Client: My target is an antitoxin from the Bacteroidota/Chlorobiota group, possibly one domain of it: MNPDIKTWLYDILQSINEIDSYYVDRPRIFADYQNDIMIKRAIERNIEIIGEAVNRILKEDKDFQINNARQIIGTRNRIIHGYDRVSDDMIWSIVINHLPKLKIEVEQLLGE

My starting design is a 76-residue minibinder: SEIEELFKEAFRIAREMEDEEEAEEAIDFIISLYILADENEEEVESLLRRFLENPGALSELMKELEKLEEREEERQ

The two are predicted to dock like this:
């Protein structure tokens, strides 16, 4: 595997694990997420890192297979360029529905 | 805006779906529409309203989404 791609896959995994660490002792409830500014900023930061890493992988190898890459990159772009009233719903949906699958996918690619 | 309210309602419905696989497909559909909305507002709103009227018709709506994604790729 290209060593730069491997590095970016590790960046993705680290950011997902950081988000998971926020929920070790608390439930995953959308309303709680919406009302907790510290968690929102921390998750936004980690989604930006994940989306940038996915973007760099695809720039290096456009045929690299990452499920939901468009949705992840699109979410990062919304955080940077145009946060709106739908952004909470979109970010939360990525966290709950896409990141667990992405974690498994990245772990398999890294042989972990 | 009105389309923002439609999106918020669509996400809420998808989060409340009992079937995990159906919920995942609905979320993917809604996120894909949201990404396309800036340059395809009328088509996105139409698909979003159809989802809200009948969330169980997702298979048919996904085919329509694929056509819209294909047209957007050709513009790039």
């Amino acid at each position: 595997m290209n060593p730069d791609i491997k590095t970016w896959l590790y960046d993705i995994l680290q950011s997902i694990n950081e988000i998971d660490s926020y929920y070790v002792d608390r439930p995953r409830i959308f309303a709680d997420y919406q009302n907790d500014i510290m968690i929102k900023r921390a998750i936004e930061r980690n989604i930006e890192i994940i989306g940038e890493a996915v973007n760099r992988i695809l720039k290096e190898d456009k045929d690299f297979q990452i499920n939901n890459a468009r949705q992840i990159i699109g979410t990062r772009n919304r955080i940077i360029h145009g946060y709106d009233r739908v952004s909470d719903d979109m970010i939360w949906s990525i966290v709950i529905n896409h990141l667990p699958k992405l974690k498994i996918e990245v772990e398999q690619l890294l042989g972990e | 805006s009105e389309i923002e309210e439609l999106f918020k309602e669509a996400f809420r419905i998808a989060r409340e779906m009992e079937d995990e696989e159906e919920a995942e497909e609905a979320i993917d559909f809604i996120i894909s529409l949201y990404i396309l909305a800036d340059e395809n507002e009328e088509e996105v709103e139409s698909l979003l309203r159809r989802f809200l009227e009948n969330p169980g018709a997702l298979s048919e709506l996904m085919k329509e989404l694929e056509k819209l994604e294909e047209r957007e790729e050709e513009r790039q």

Where do they meet?

Consultant: Binder helix 2 lies against target Q71, G74, R78 and M90. Helix 1 covers the loop around target V86, and helix 4 reaches target R70. Every structure and outcome here is computed, not measured.

Client: The first candidate is K63A/E69M/E72V. Of these helix 4 residues, only E69 has a steady contact, a salt bridge to target R70. Tighter or looser?

Consultant: Predicted to be much looser. No reliable pose emerges. Losing the bridge may matter, but the three mutations can't be separated.

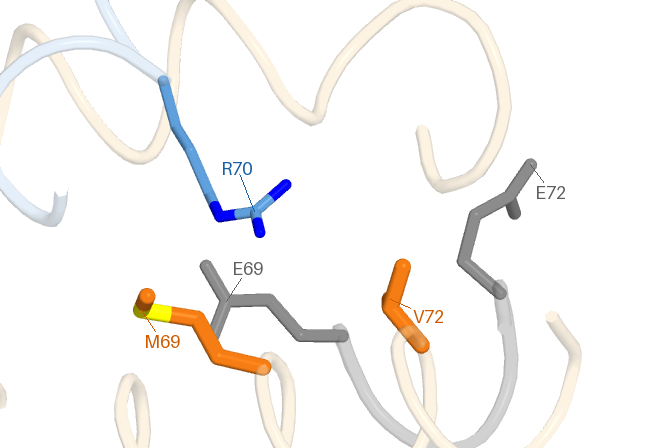
E69M and E72V near target R70, with old side chains gray, new ones orange and target residues blue. Each close-up shows one of several predicted models, with close polar atoms joined by dashes; a bond that most other predictions lack is treated as absent in the text.

Client: In R15W/N40K, R15 rests on target F30, while loop residue N40 has no lasting contact. How does binding respond?

Consultant: Its predicted favourability falls sharply. The binder's placement becomes uncertain, so contacts can't explain why.

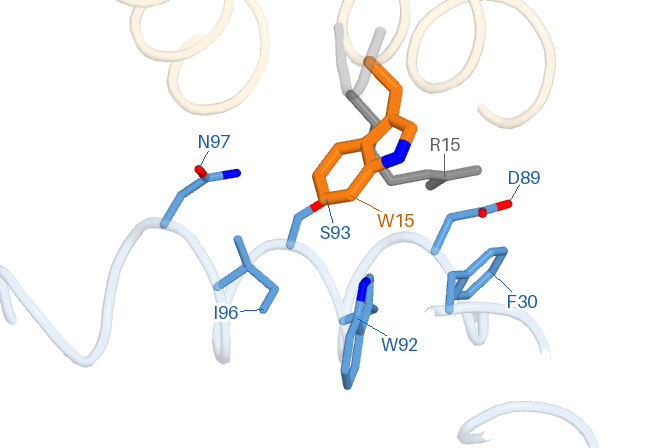
R15W with target F30, D89 and W92.

Client: F7, in helix 1, leans on target V86. Suppose I claim F7M binds better. Do you agree?

Consultant: I disagree; it is modelled as far worse. There is no trustworthy complex to interpret.

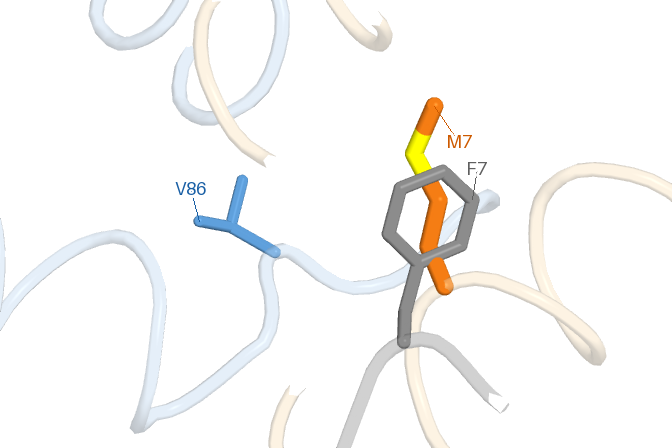
F7M beside target V86.

Client: F7I/D38E/E69W changes that V86 contact and the salt bridges from D38 to target R78 and E69 to target R70. Worth pursuing?

Consultant: Yes, it is predicted to bind better and becomes the current lead. I7 has no steady contact, E38 pairs with target R85, and W69 lies against target R70, which gains a bridge to binder E66. An aromatic face can suit arginine, though no single mutation earns the credit here.

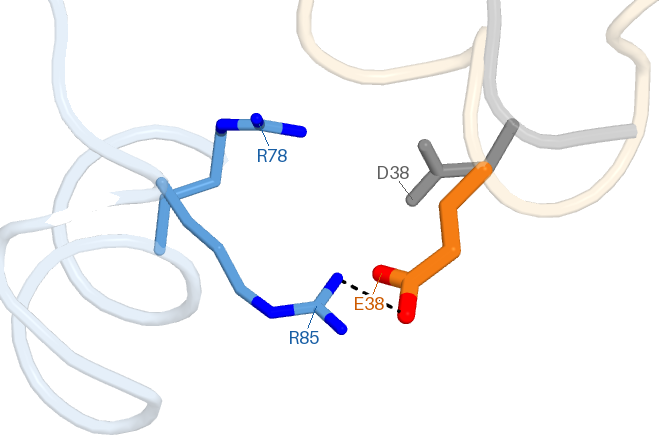
D38E with target R78 and R85.

Client: Would I27T/Y34M/E38R destabilise the complex? I27 grazes target S93 and N97, and E38 pairs with target R85. Y34 contacts target R78, S87 and M90, with a backbone hydrogen bond to R78.

Consultant: Yes, severely, the prediction says. No convincing pose remains. Removing the ring and putting an arginine near the target's arginines could both hurt.

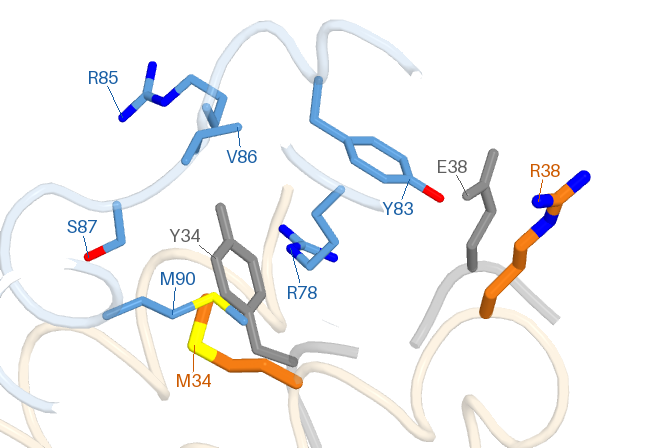
Y34M and E38R with target R78, R85 and M90.

Client: F11R/E24A/Y34K replaces that tyrosine too, along with F11, which touches target D89 and M90, and E24, which bridges to target K101. Up, down or flat?

Consultant: Predicted binding goes far down. The pose is unresolved, but two new charges around the target's nonpolar M90 are a plausible cause.

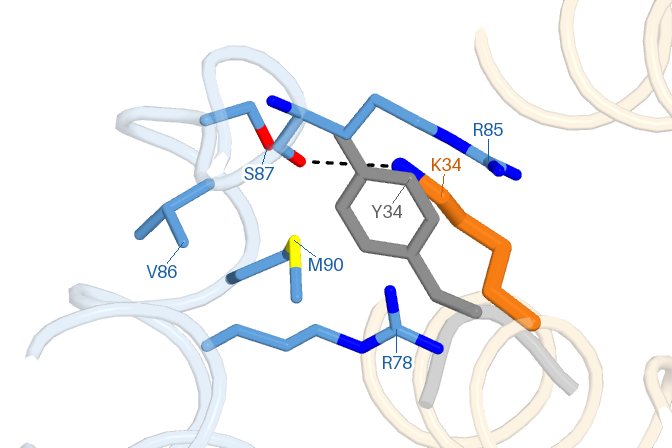
Y34K with target R78, S87 and M90.

Client: Y34F/I35V removes the tyrosine's hydroxyl and shortens I35, which sits on target Q71 and G74. Tighter or looser?

Consultant: Looser, as modelled. F34 keeps the tyrosine's contacts and adds target V86, while V35 keeps only target G74. The shorter side chain may fill the space less well, though the hydroxyl could also matter.

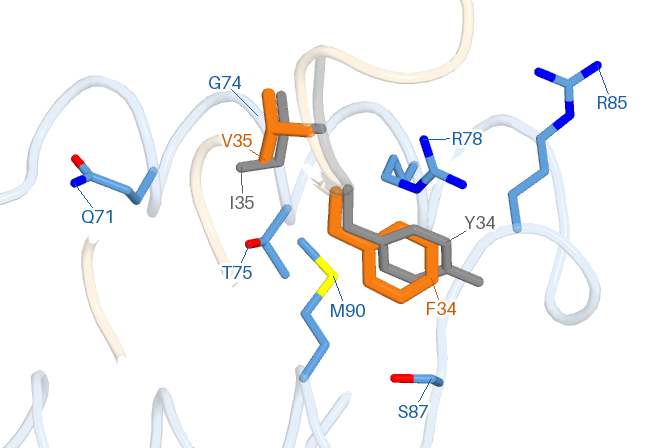
Y34F and I35V with target Q71, G74, R78 and M90.

Client: W69 lies against target R70. How does W69M alone affect the favourability of binding?

Consultant: It drops steeply in the prediction. M69 has no steady contact, binder E66 loses target R70, and Y34 loses target S87, despite new helix 1 contacts. I infer that the tryptophan helps seat the binder.

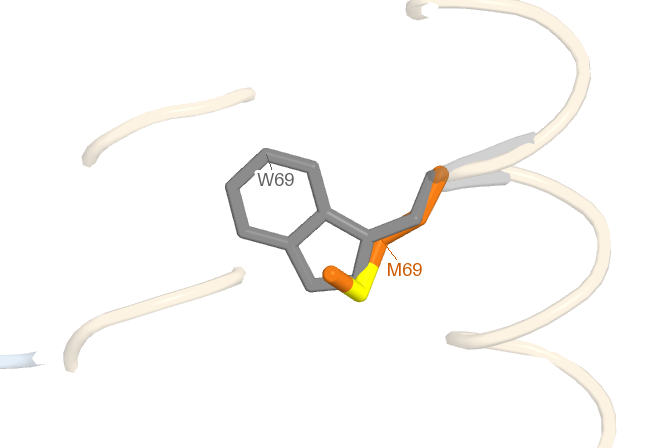
W69M, with the old binder laid onto the new pose.

Client: E38 pairs with target R85, and E38D restores the original residue. Say I call that a better binder. Agreed?

Consultant: Agreed, it is predicted to bind better and becomes the current lead. D38 bridges to target R78, so the shorter acid apparently places its charge better. The earlier gain therefore probably comes from F7I, E69W or both.

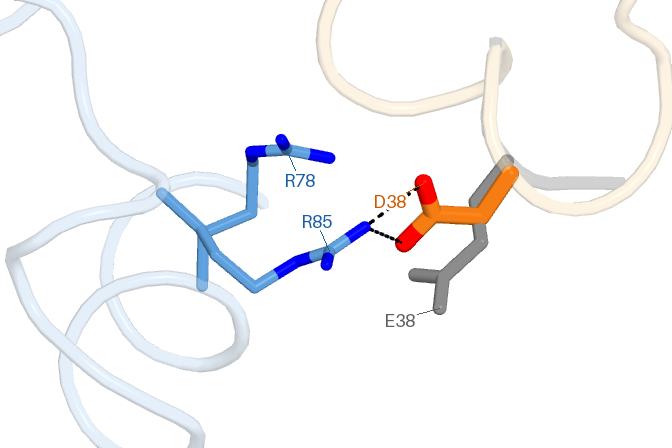
E38D with target R78 and R85.

Client: Is I27Q/S32D worth pursuing? I27 only brushes target S93 and N97, and S32 hydrogen-bonds to target Q71.

Consultant: Yes, computed binding improves, making this the current lead. Q27 hydrogen-bonds to target S93 and N97. D32 keeps the bond to target Q71, packs against it and adds a salt bridge to target R70. Both seem to match their polar surroundings, but their shares are unknown.

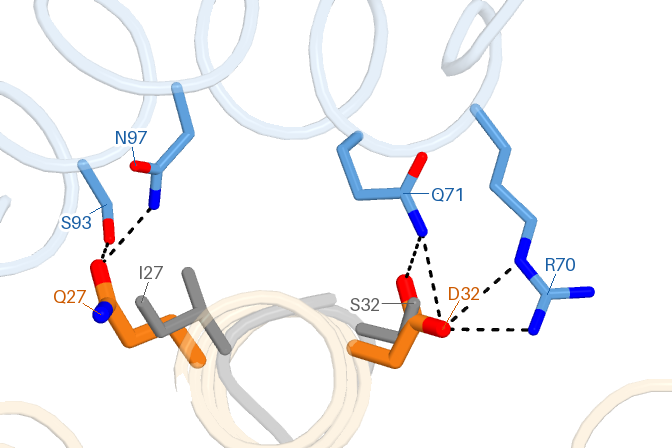
S32D and I27Q with target R70, Q71, S93 and N97.

Client: I35 now covers target G74 and M90, while L65 skims target R70. Would you expect I35G/L65V to destabilise the complex?

Consultant: Yes, the predicted loss is large. Neither new residue holds a contact. Glycine opposite target G74 probably leaves a hollow, and may also weaken helix 2.

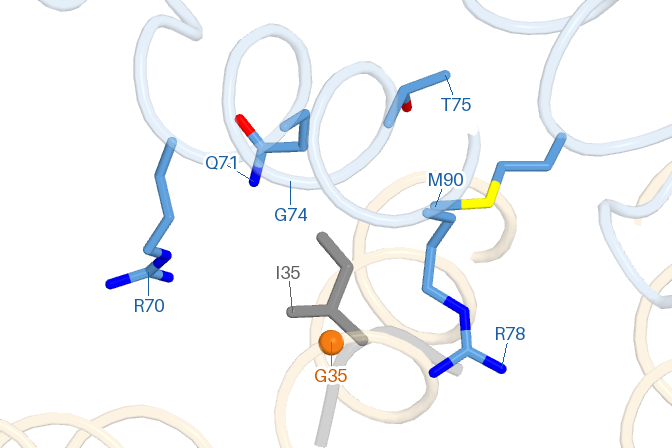
I35G with target G74 and M90.

Client: In I31S/W69G, I31 sits against target Q71 and M90, and W69 against target R70. Up, down or flat?

Consultant: Down, by the prediction. S31 still touches target M90 and hydrogen-bonds to target S93, but Q27 loses its own bond there, and G69 has no steady contact. The new bond likely can't repay the lost packing.

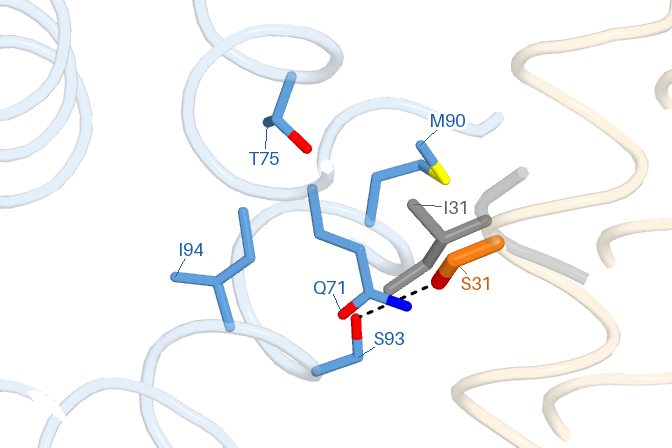
I31S with target Q71, M90 and S93.

Client: Y34H/I35L/L65V alters the pair covering target G74, R78, S87 and M90, plus the light touch on target R70. Tighter or looser?

Consultant: The prediction is looser. H34 keeps the backbone bond but packs only against target M90. L35 adds target R78, and V65 has no steady contact. The smaller, more polar ring may cover this patch less well.

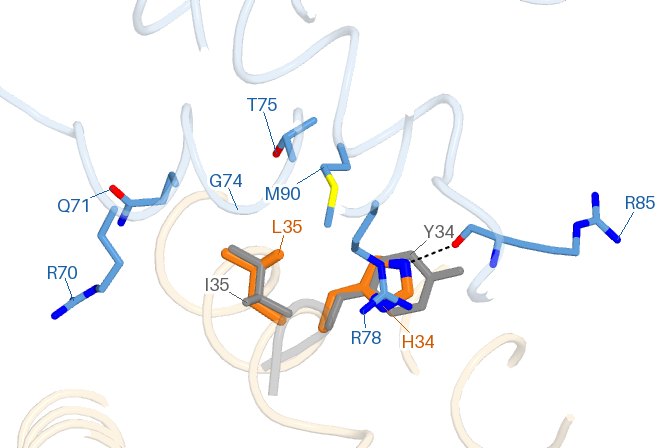
Y34H and I35L with target G74, R78 and M90.

Client: What does E4R/I31H/W69Y do to binding? E4 hardly reaches target D84, I31 contacts target Q71 and M90, and W69 contacts target R70.

Consultant: It is computed to be far less favourable. R4 stays peripheral, Y69 keeps target R70, and H31 adds hydrogen bonds to target T75 and the Q71 backbone. However, Q27 loses target S93 and I35 loses target M90. Histidine may disturb its neighbours, although the other mutations could contribute.

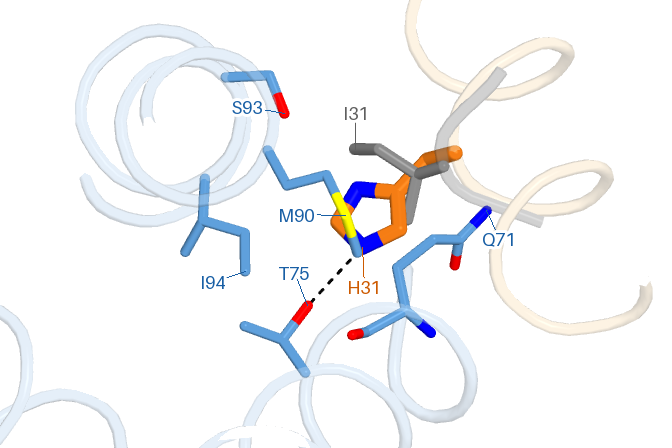
I31H with target Q71, T75, M90 and I94.

Client: A23S/K63A changes two residues without lasting target contacts. Would you agree that it binds better?

Consultant: I disagree; predicted binding is about equal, so the current lead stands. Neither replacement engages the target, which probably explains it.

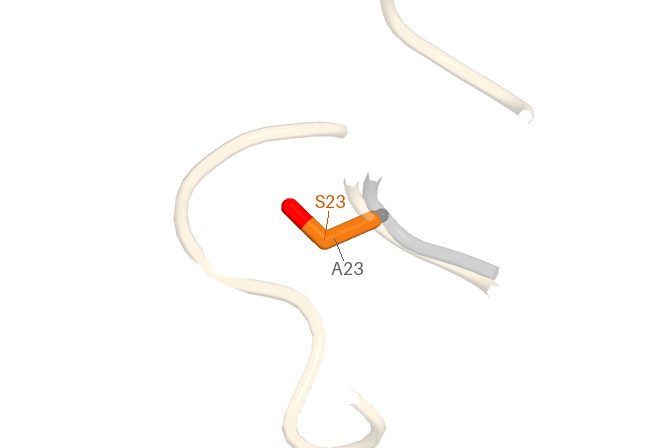
A23S on the binder.

Client: In K67E/W69M, K67 has no steady partner and W69 rests on target R70. Worth pursuing?

Consultant: No, it is expected to bind worse. M69 does touch target R70 this time, but binder E66 again loses its bridge, and D32 stops packing against target Q71. Tryptophan may support that arrangement better than methionine.

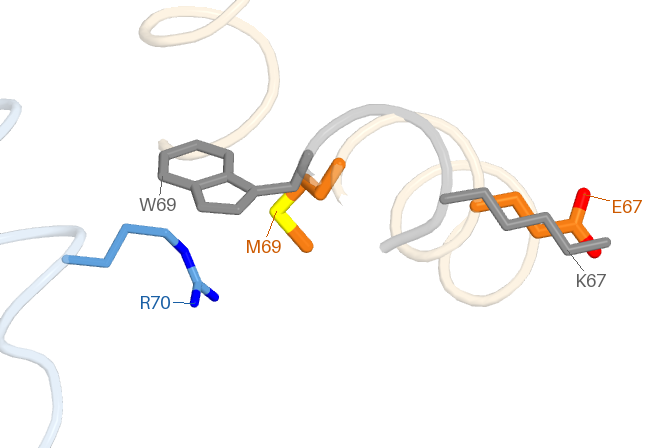
W69M and K67E with target R70.

Client: Which design comes out best overall?

Consultant: The one carrying F7I/I27Q/S32D/E69W, predicted to bind far better than the start, with a confidently modelled interface: SEIEELIKEAFRIAREMEDEEEAEEAQDFIIDLYILADENEEEVESLLRRFLENPGALSELMKELEKLWEREEERQ

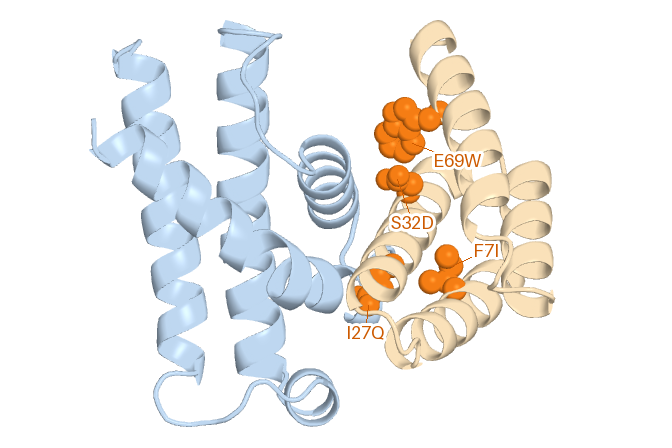
The final complex, with the target pale blue, the binder pale orange and side chains that differ from the start as orange spheres.

Client: So what does this target want from a binder?

Consultant: The predictions favour a largely nonpolar centre, with binder F11, I31, Y34 and I35 gathered around target M90. Around it they favour acids facing the target's positive charges: D32 and E66 at R70, D38 at R78 and R85, and E24 at K101. Binder Q27 supplies hydrogen bonds to target S93 and N97, and D28 to target H98.

The clearest preferences, from single mutations, are aspartate over glutamate at binder position 38 and tryptophan over methionine at 69. Methionine also fares poorly at 7. The remaining evidence comes from combined mutations, and it argues against shrinking the central side chains or making them polar or charged, even when that adds hydrogen bonds.